The target is a Flavobacterium toxin of the RelE/ParE family, from a type II toxin-antitoxin system. Its site spans a strand surface, an adjoining helix and neighbouring loops, and mixes hydrophobic side chains with charged ones.

Target sequence: MRYKSFIENLAKEDLREAVKWYDLQQIGLGKKFLATVKKTINQLKSYPDIAQIRYYEVHTAVMEVYPYLIHYYVDPAIKTIIIIGILHTSRDTSIWDKRK

Starting antibody Fv: VH: EVKLHQSGAELVNPGASVKISCKAPGYSIQRGVQEWVKQRPGHGLEWIGEILPLFGRINYNEKFKDKATFTADTSSNTAYMQLSSLTSDDSAVYYCAKLRMIYWGQGTTVTVSS VL: DIELTQSPSSMYASLGERVTITCKASQDVGDDLNWFQQKPGKSPKTLIYHADDRFDGVPSRFSGSGSGQDYSLIISSLEFEDMGIYYCLQNWQIPLTFGGGTKLELK

Predicted structure:
């Protein structure tokens, strides 16, 4: 069964920042990054549980080529994967940073 | 199903602060984005902002950036919105919501006495 | 900010009548449009998400349609419990914004 995808506003910000950064490294590289994000999300829409659950029922999907993880969870009631972050692998350990 | 439970009604003096809580039993507060909404008669519904506790990230509507403060407490699995420097314009029903505004709390009525 | 204009602002309808409520966005919102119902003194209840997807447990008489800037909520055969206020909401970009509401009353 194929799910829909929804990208939370904060994850859209992540995407925008990454695209901008890659374009500063090389013109056109941001487009390639975005294409890889779309490819990964399309795979997750067909196989929502394929990526390992890391914490709090959040999955982390590894992107090809780029050192980024797509953080998402699955809502079966609305048949949707919900993307909550698109973060460089060096930043995923900050998840345990406690907020009060 | 997700049920959001908010703290009870508040009657407060002008200039004071109030802190509204929101819990979602069965869902970790860390997992997803929590939205906050204001509803007043004659002014409709207004999005206050959102918090994603997992990454410590917040988006405020610019209209509320100096009025509202979002926090979350993982030990109690509770999200909070604090409203400061209250005026009569802050008298409203406040909702928390999750999962792209699909699930809504029961609302918290705040009344600022004058 | 994306402005959502609902029409009508209020209406009377008879039991069994087909009801259509519209929501026009000031720009394309990419089908990131929800419909919810609110009864007096109650919290909102989501009916439709993603423009045309009915939320679980919502009666089949409710449907959504539209794309781009123009969206509709349809009640195929009005029932007594359908009285209340209906709102659209876009979650395409921040700030998230709501329509002004449509009050639906029994004729």
């Amino acid at each position: 069964m194929r799910y829909k995808s929804f990208i939370e506003n904060l994850a859209k910000e992540d995407l925008r920042e990454a695209v901008k950064w890659y374009d500063l490294q090389q013109i056109g590289l941001g487009k390639k990054f975005l294409a890889t994000v779309k490819k990964t999300i399309n795979q997750l829409k067909s196989y929502p549980d394929i990526a390992q659950i890391r914490y709090y029922e959040v999955h982390t999907a590894v992107m090809e080529v780029y050192p980024y993880l797509i953080h998402y969870y699955v809502d079966p009631a609305i048949k949707t994967i919900i993307i909550i972050g698109i973060l460089h692998t060096s930043r995923d350990t900050s998840i345990w940073d406690k907020r009060k | 199903e997700v049920k959001l439970h908010q703290s009870g009604a508040e009657l407060v003096n002008p200039g004071a602060s109030v802190k509204i809580s929101c819990k979602a039993p069965g869902y970790s507060i860390q997992r997803g984005v929590q939205e906050w909404v204001k509803q007043r008669p004659g002014h409709g519904l207004e999005w206050i902002g959102e918090i994603l506790p997992l990454f410590g990230r917040i988006n405020y509507n610019e209209k509320f950036k100096d009025k509202a403060t979002f926090t979350a407490d993982t030990s109690s699995n509770t999200a909070y919105m604090q409203l400061s420097s209250l005026t009569s314009d802050d008298s409203a029903v406040y909702y928390c919501a999750k999962l792209r505004m699909i699930y809504w709390g029961q609302g918290t009525t705040v009344t600022v006495s004058s | 900010d994306i402005e959502l204009t609902q029409s009508p602002s209020s209406m009377y309808a008879s039991l069994g009548e087909r009801v259509t409520i519209t929501c026009k966005a000031s720009q394309d919102v990419g089908d990131d449009l929800n419909w919810f119902q609110q009864k007096p003194g109650k919290s909102p209840k989501t009916l439709i998400y993603h423009a045309d997807d009915r939320f679980d447990g919502v009666p089949s008489r409710f449907s959504g349609s539209g794309s781009g800037q123009d969206y509709s909520l349809i009640i195929s055969s009005l029932e007594f419990e359908d009285m209340g206020i209906y709102y659209c909401l876009q979650n395409w970009q921040i700030p998230l914004t709501f329509g002004g509401g449509t009050k639906l009353e029994l004729k």

Every structure and binding effect described here was predicted by computation, not measured. Numbering is sequential along each chain and follows no antibody scheme. Binder residues are marked VH or VL, and unmarked residues belong to the target. Each variant was compared with its parent, the best design up to that point.

## Variant 1: CDR-L1 and CDR-L2

VL D32L + H50Q came out far behind in the prediction and was dropped. In the parent, VL Asp32 grazed Phe6 and Lys12, while VL His50 lay against Lys4. The variant could not be placed reliably on the target. Removing polar groups near lysines may have been costly, but neither change was tested alone.

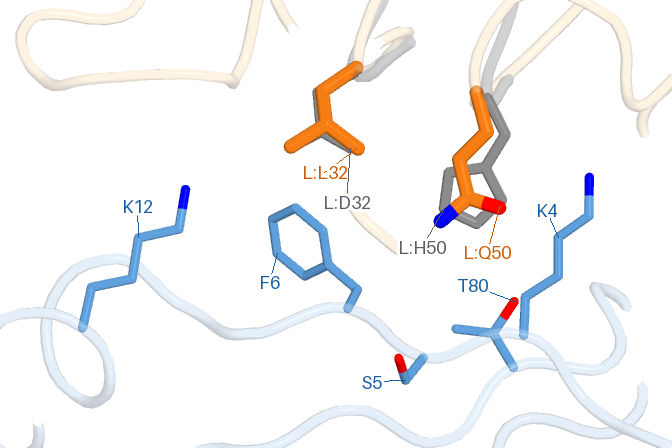
VL D32L + H50Q overlaid on the parent's pose near Lys4, Phe6 and Lys12, with old side chains gray, new ones orange and target residues blue. Here and below, any dashes link polar atoms that lie close in one sampled model; the discussion ignores those that don't recur across predictions.

## Variant 2: VH position 33

VH V33S left computed binding about level, and the parent stayed. VH Val33 had packed against Glu8, whereas the serine made a backbone hydrogen bond to it. The pose shifted, adding hydrogen bonds to Tyr73 and Asp75 but drawing VH Phe55 away from His71 and Leu87. Gains and losses apparently cancelled.

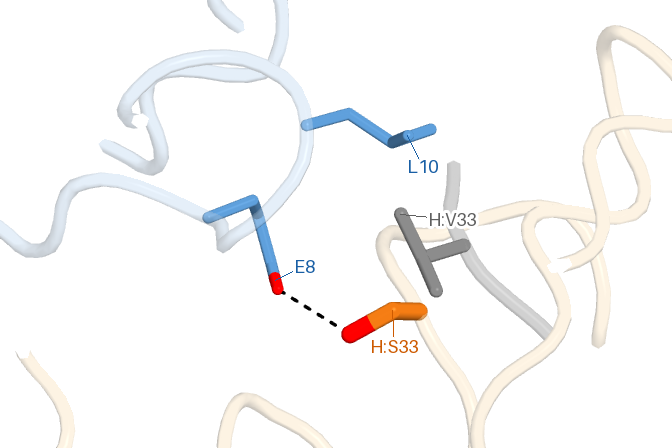
VH V33S beside Glu8 and Leu10.

## Variant 3: VL position 96

VL L96F was neutral in the prediction and was not kept. Leucine and phenylalanine alike only brushed Asn9 from CDR-L3, so the larger ring found no new surface to cover. Contacts in CDR-H3 rearranged without evident benefit.

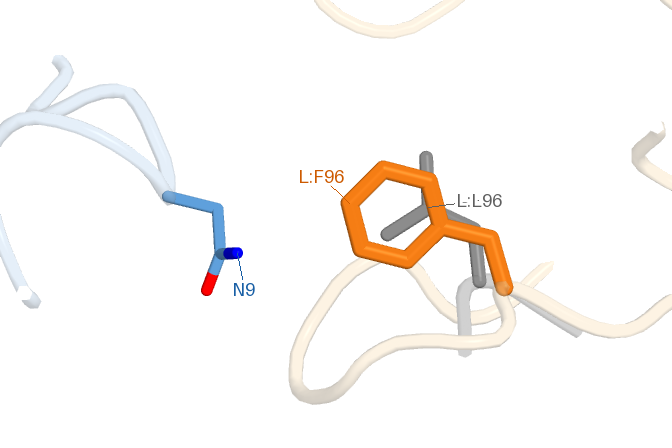
VL L96F near Asn9.

## Variant 4: VL positions 49 and 55

With VL Y49T + F55Y, computed binding fell sharply, and the pair was discarded. Both original rings had rested on Ile78, and the framework residue VL Tyr49 also hydrogen-bonded to its backbone. No dependable pose emerged for the variant. Threonine is probably too short to do the tyrosine's work, although the second change may have contributed.

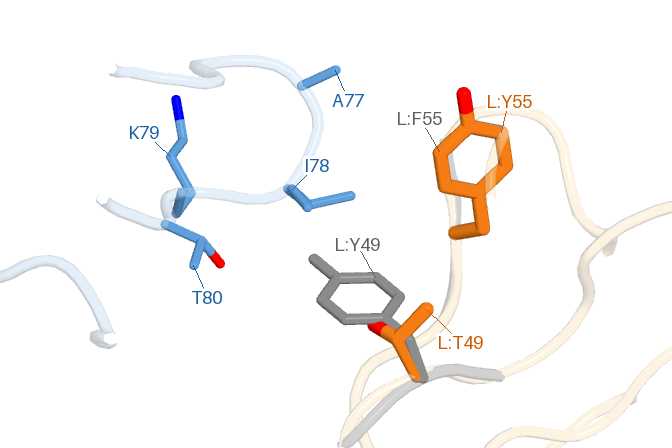
VL Y49T + F55Y superimposed on the parent's pose around Ala77, Ile78 and Thr80.

## Variant 5: VH positions 31 and 55

VH R31D + F55H was computed to be strongly unfavorable and was set aside. VH Arg31 had formed a salt bridge with Glu57 and lain against Val58 and Tyr73. VH Phe55 had covered His71, Ile84, Leu87 and Ile95. The variant's position was too uncertain to read contacts from. An acid near Glu57 and a more polar ring on a largely hydrophobic patch were both plausible liabilities.

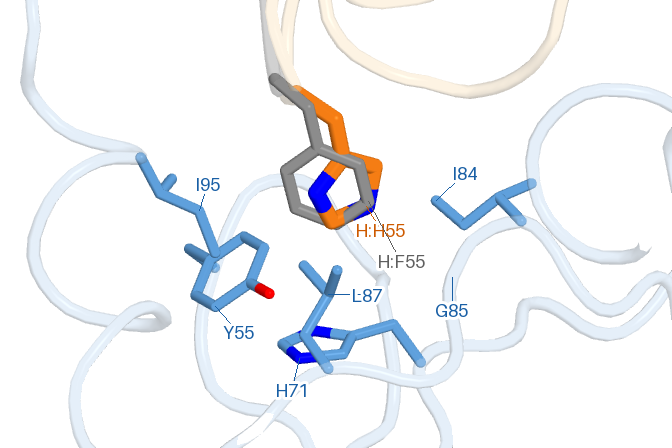
VH F55H, set onto the parent's pose, among His71, Ile84, Leu87 and Ile95.

## Variant 6: VH position 99

VH L99N came out far ahead in the prediction and became the parent. The leucine in CDR-H3 had simply leaned on Tyr73. Asparagine preserved that packing, reached Ile82 and hydrogen-bonded to Tyr73 and Asp75. A tyrosine hydroxyl and a carboxylate need polar partners when covered, which probably explains why a small amide suited this spot better than a hydrocarbon.

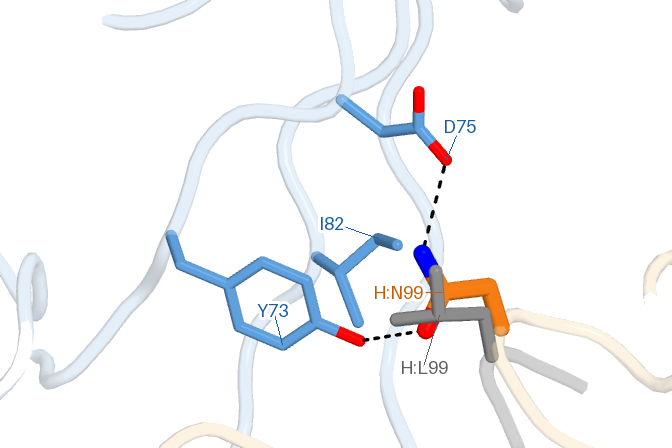
VH L99N with Tyr73, Asp75 and Ile82.

## Variant 7: VH positions 55 and 56

Computed binding went down steeply for VH F55L + G56D, which was not retained. In this parent, VH Phe55 contacted His71, Ile84 and Leu87. The leucine touched Leu87 and Ile95 but gave up His71 and Ile84. Neither residue at VH position 56 made lasting contact. The loss of the ring or of glycine's backbone freedom in CDR-H2 could have been responsible.

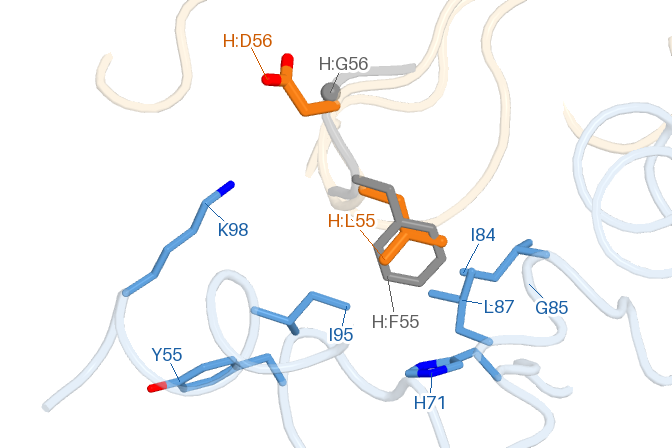
VH F55L + G56D near His71, Ile84, Leu87 and Ile95.

## Variant 8: VH positions 31 and 32

VH R31K + G32Y finished behind in the prediction, so the parent stood. The lysine preserved the Glu57 salt bridge and added a hydrogen bond to the Tyr56 backbone. The tyrosine packed against Tyr73, which glycine had only skimmed. However, VH Asn99 lost its packing on Tyr73, VH Leu52 left Ile84 and VH Asn59 left Leu10. The bulky ring may have displaced more useful contacts.

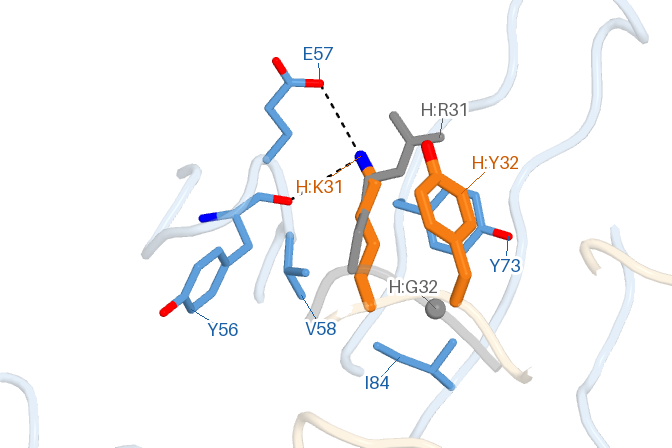
VH R31K + G32Y alongside Tyr56, Glu57, Val58 and Tyr73.

## Variant 9: CDR-H1 and CDR-L3

VH R31P + VL N91L was computed to be favorable, and both changes were carried forward. Proline gave up the arginine's salt bridge and packed against Glu57, Val58 and Tyr73, while VH Ile29 took over Tyr56 from its neighbours. VL Leu91 lay against Phe6, as the asparagine had. Proline may have steadied the loop, and leucine is a natural partner for a phenyl ring, but their contributions could not be separated.

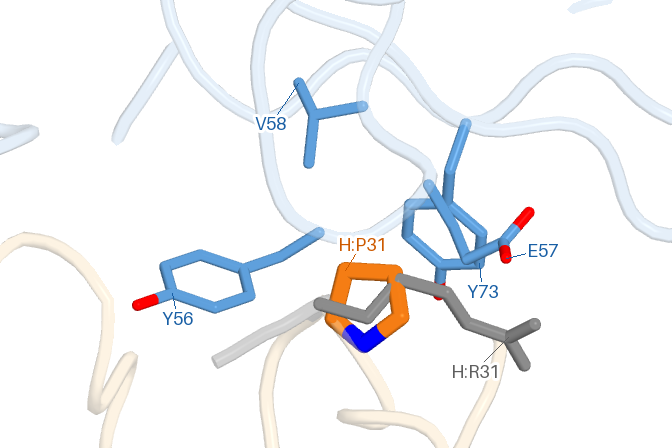
VH R31P facing Tyr56, Glu57, Val58 and Tyr73.

## Variant 10: VL position 93

VL Q93S made no real difference to computed binding and was not adopted. Glutamine and serine each made only glancing contact with Asn9, suggesting that this CDR-L3 side chain contributed little.

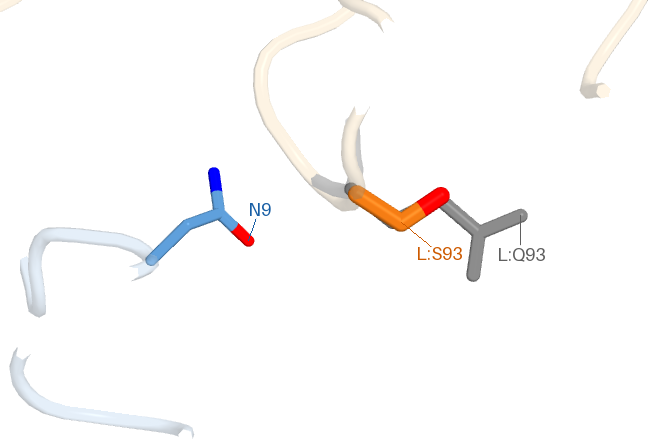
VL Q93S close to Asn9.

## Variant 11: VH position 55

The prediction put VH F55Y level with the parent, which remained in place. The tyrosine stayed on His71 and Ile84, hydrogen-bonded to His71 and reached Trp96, but lost contact with Tyr55, Leu87 and Ile95. The added hydroxyl seemed to trade hydrophobic packing for a polar bond of similar worth.

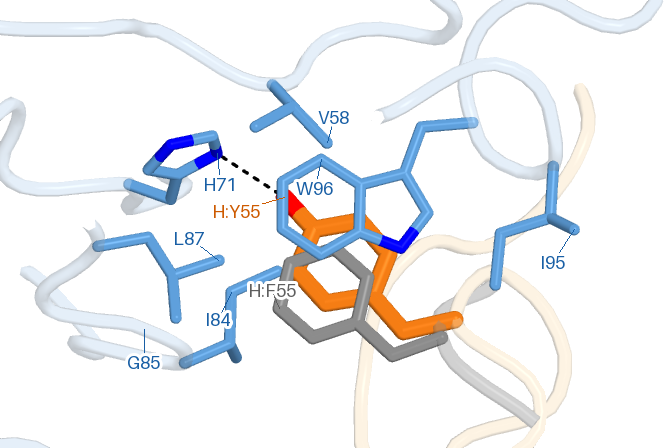
VH F55Y amid His71, Ile84, Leu87, Ile95 and Trp96.

## Variant 12: VH positions 29 and 54

Computed binding held steady with VH I29V + L54V, and the pair was not taken up. VH Ile29 and VH Leu54 had both packed against Tyr56, and so did both valines. That loop tyrosine appeared to accept slightly smaller aliphatic partners.

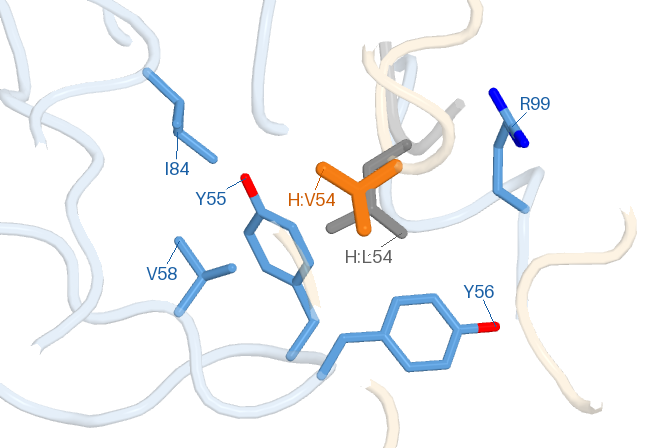
VH L54V next to Tyr55, Tyr56 and Val58.

## Variant 13: VL position 49

VL Y49I proved highly unfavorable in the prediction and was rejected. Isoleucine still packed against Ile78, but could not supply the tyrosine's hydrogen bond to its backbone. This single change suggested that hydrophobic contact was insufficient here and that the ring's reach and hydroxyl mattered, consistent with variant 4.

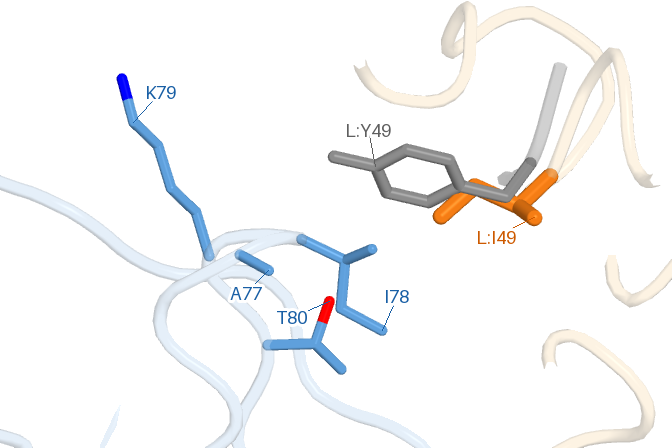
VL Y49I by Ala77, Ile78 and Lys79.

## Variant 14: VH position 99

For VH N99T, computed binding was essentially unchanged, so asparagine stayed. Threonine retained the hydrogen bond to Tyr73 and packed against Asp75 and Ile82, although the hydrogen bond to Asp75 disappeared. Read with variant 6, this pointed to a small polar partner for Tyr73 as the main requirement.

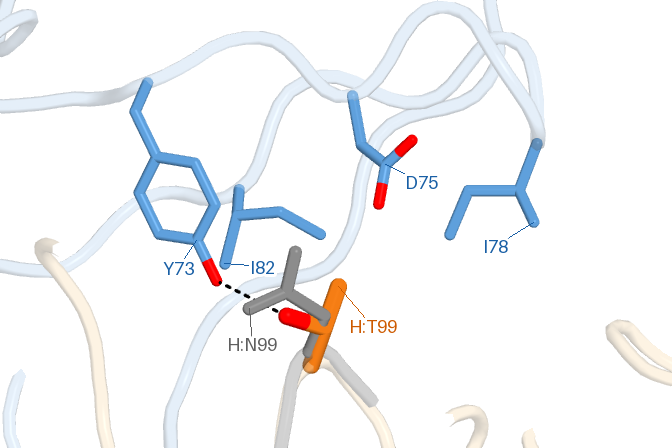
VH N99T with Tyr73, Asp75 and Ile82.

## Variant 15: VH positions 33 and 50

VH V33T + E50K came out behind in the prediction and went no further. Threonine added a hydrogen bond to the valine's packing on Glu8. Lysine replaced a close pairing of like charges with a salt bridge to Glu8, and hydrogen-bonded to Asn9. Elsewhere, contacts with Tyr56 and Val58 rearranged and VH Asn99 lost its bond to Asp75, possibly offsetting those gains.

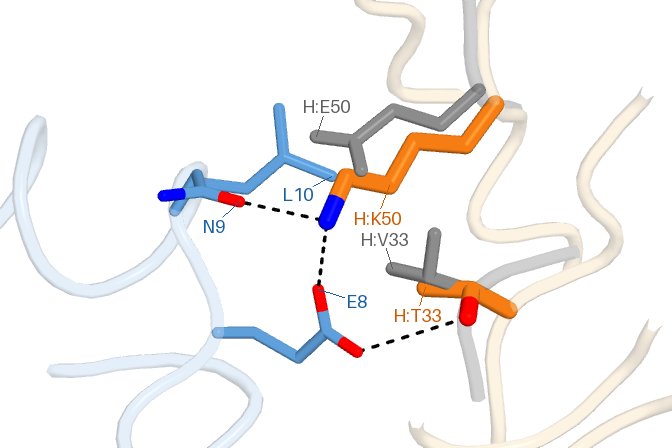
VH V33T + E50K around Glu8, Asn9 and Leu10.

## Variant 16: VH position 50

VH E50K alone also lowered computed binding, and the glutamate remained. The lysine again formed a salt bridge with Glu8 and a hydrogen bond with Asn9, while VH Ile29 and VH Leu54 left Tyr56 and VH Phe55 left Ile95. The contacts did not fully explain the result. Accommodating lysine may have disturbed packing elsewhere, and burying a charge pair carries a cost in lost hydration.

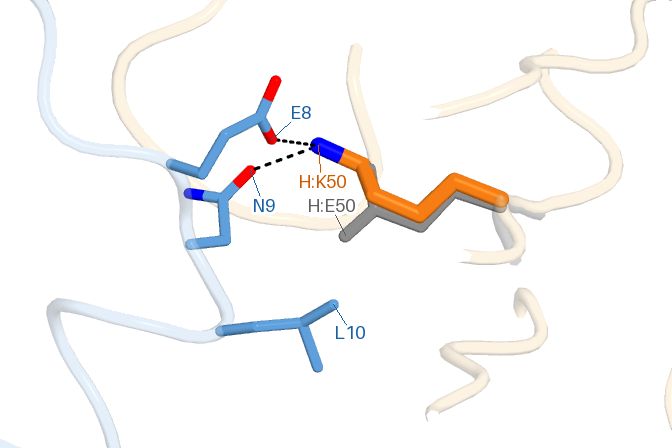
VH E50K beside Glu8 and Asn9.

## Variant 17: VH positions 32 and 57

VH G32Q + R57K was computed to be neutral and was not carried forward. Glutamine packed against Tyr73, while VH Pro31 lost that contact. VH Arg57 had formed salt bridges with Glu13 and Asp14 and a hydrogen bond to the Leu10 backbone. Lysine kept only the Asp14 bridge and the packing on Leu10. Either base seemed workable against this acidic helix, though the glutamine could have masked a loss.

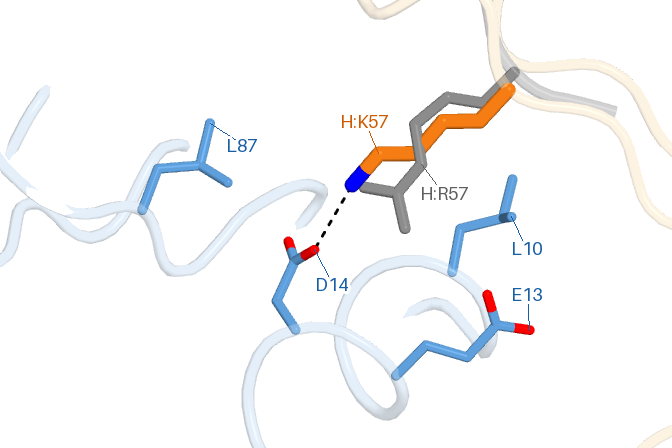
VH R57K opposite Leu10, Glu13 and Asp14.

## Variant 18: VH position 100

Computed binding went up with VH R100I, which was kept. The CDR-H3 arginine had packed against Phe6 without forming a salt bridge. Isoleucine contacted Phe6, Ile78 and Ile82, and VL His50 gained a hydrogen bond to Thr80. A branched hydrocarbon probably fitted this hydrophobic cluster better than an unpaired charge.

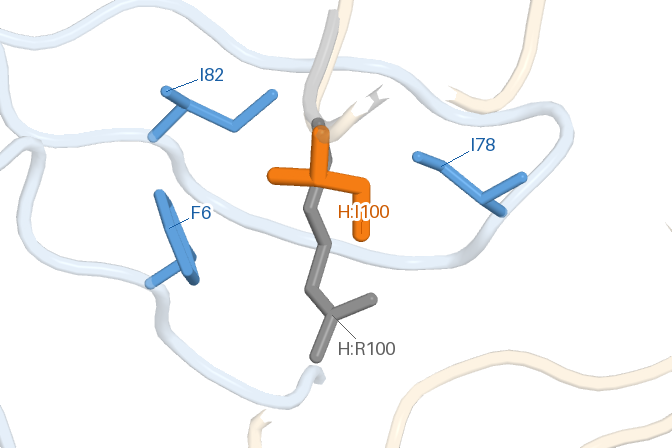
VH R100I among Phe6, Ile78 and Ile82.

## What the target asked of a binder

The best design was variant 18, which carried VH R31P + L99N + R100I and VL N91L. It came out far ahead of the starting Fv in the prediction, with a confidently modelled interface.

Final sequence: VH: EVKLHQSGAELVNPGASVKISCKAPGYSIQPGVQEWVKQRPGHGLEWIGEILPLFGRINYNEKFKDKATFTADTSSNTAYMQLSSLTSDDSAVYYCAKNIMIYWGQGTTVTVSS VL: DIELTQSPSSMYASLGERVTITCKASQDVGDDLNWFQQKPGKSPKTLIYHADDRFDGVPSRFSGSGSGQDYSLIISSLEFEDMGIYYCLQLWQIPLTFGGGTKLELK

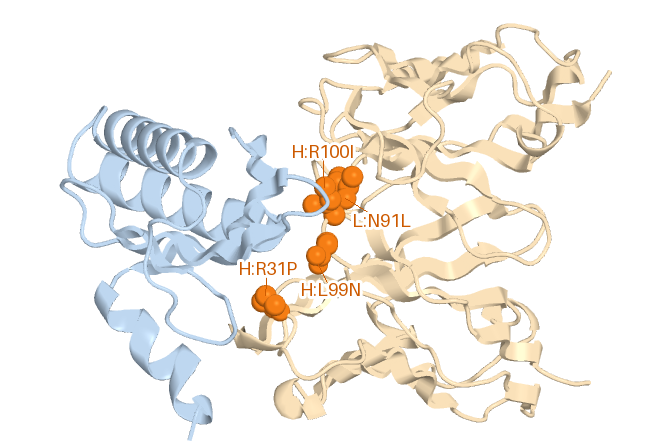
The final complex, with the target pale blue, the binder pale orange and side chains that differ from the start as orange spheres.

The predictions favored matching neighbouring CDR-H3 positions to different surfaces: asparagine or threonine at VH 99 for Tyr73 and Asp75, and isoleucine at VH 100 for Phe6, Ile78 and Ile82. They also favored tyrosine at VL 49, bonded to the Ile78 backbone, and an aromatic ring at VH 55 over His71 and Ile84. Proline at VH 31 and leucine at VL 91 were supported only as a pair. Around this core, the modelled interface placed aliphatic side chains against Tyr56, a base at VH 57 by Asp14, and VL His50 and VL aspartates by Lys4.

The predictions argued against an aliphatic replacement for VL Tyr49, leucine at VH 99 and lysine at VH 50, despite the lysine's salt bridge. Leucine or histidine at VH 55, aspartate at VH 31 or 56, tyrosine at VH 32 and the replacements at VL 32 and 50 were suspect, but appeared only in combinations. Changes at the peripheral VL positions 93 and 96 offered no computed gain. Overall, the predictions favored side chains that suited the local surface while leaving the surrounding packing intact.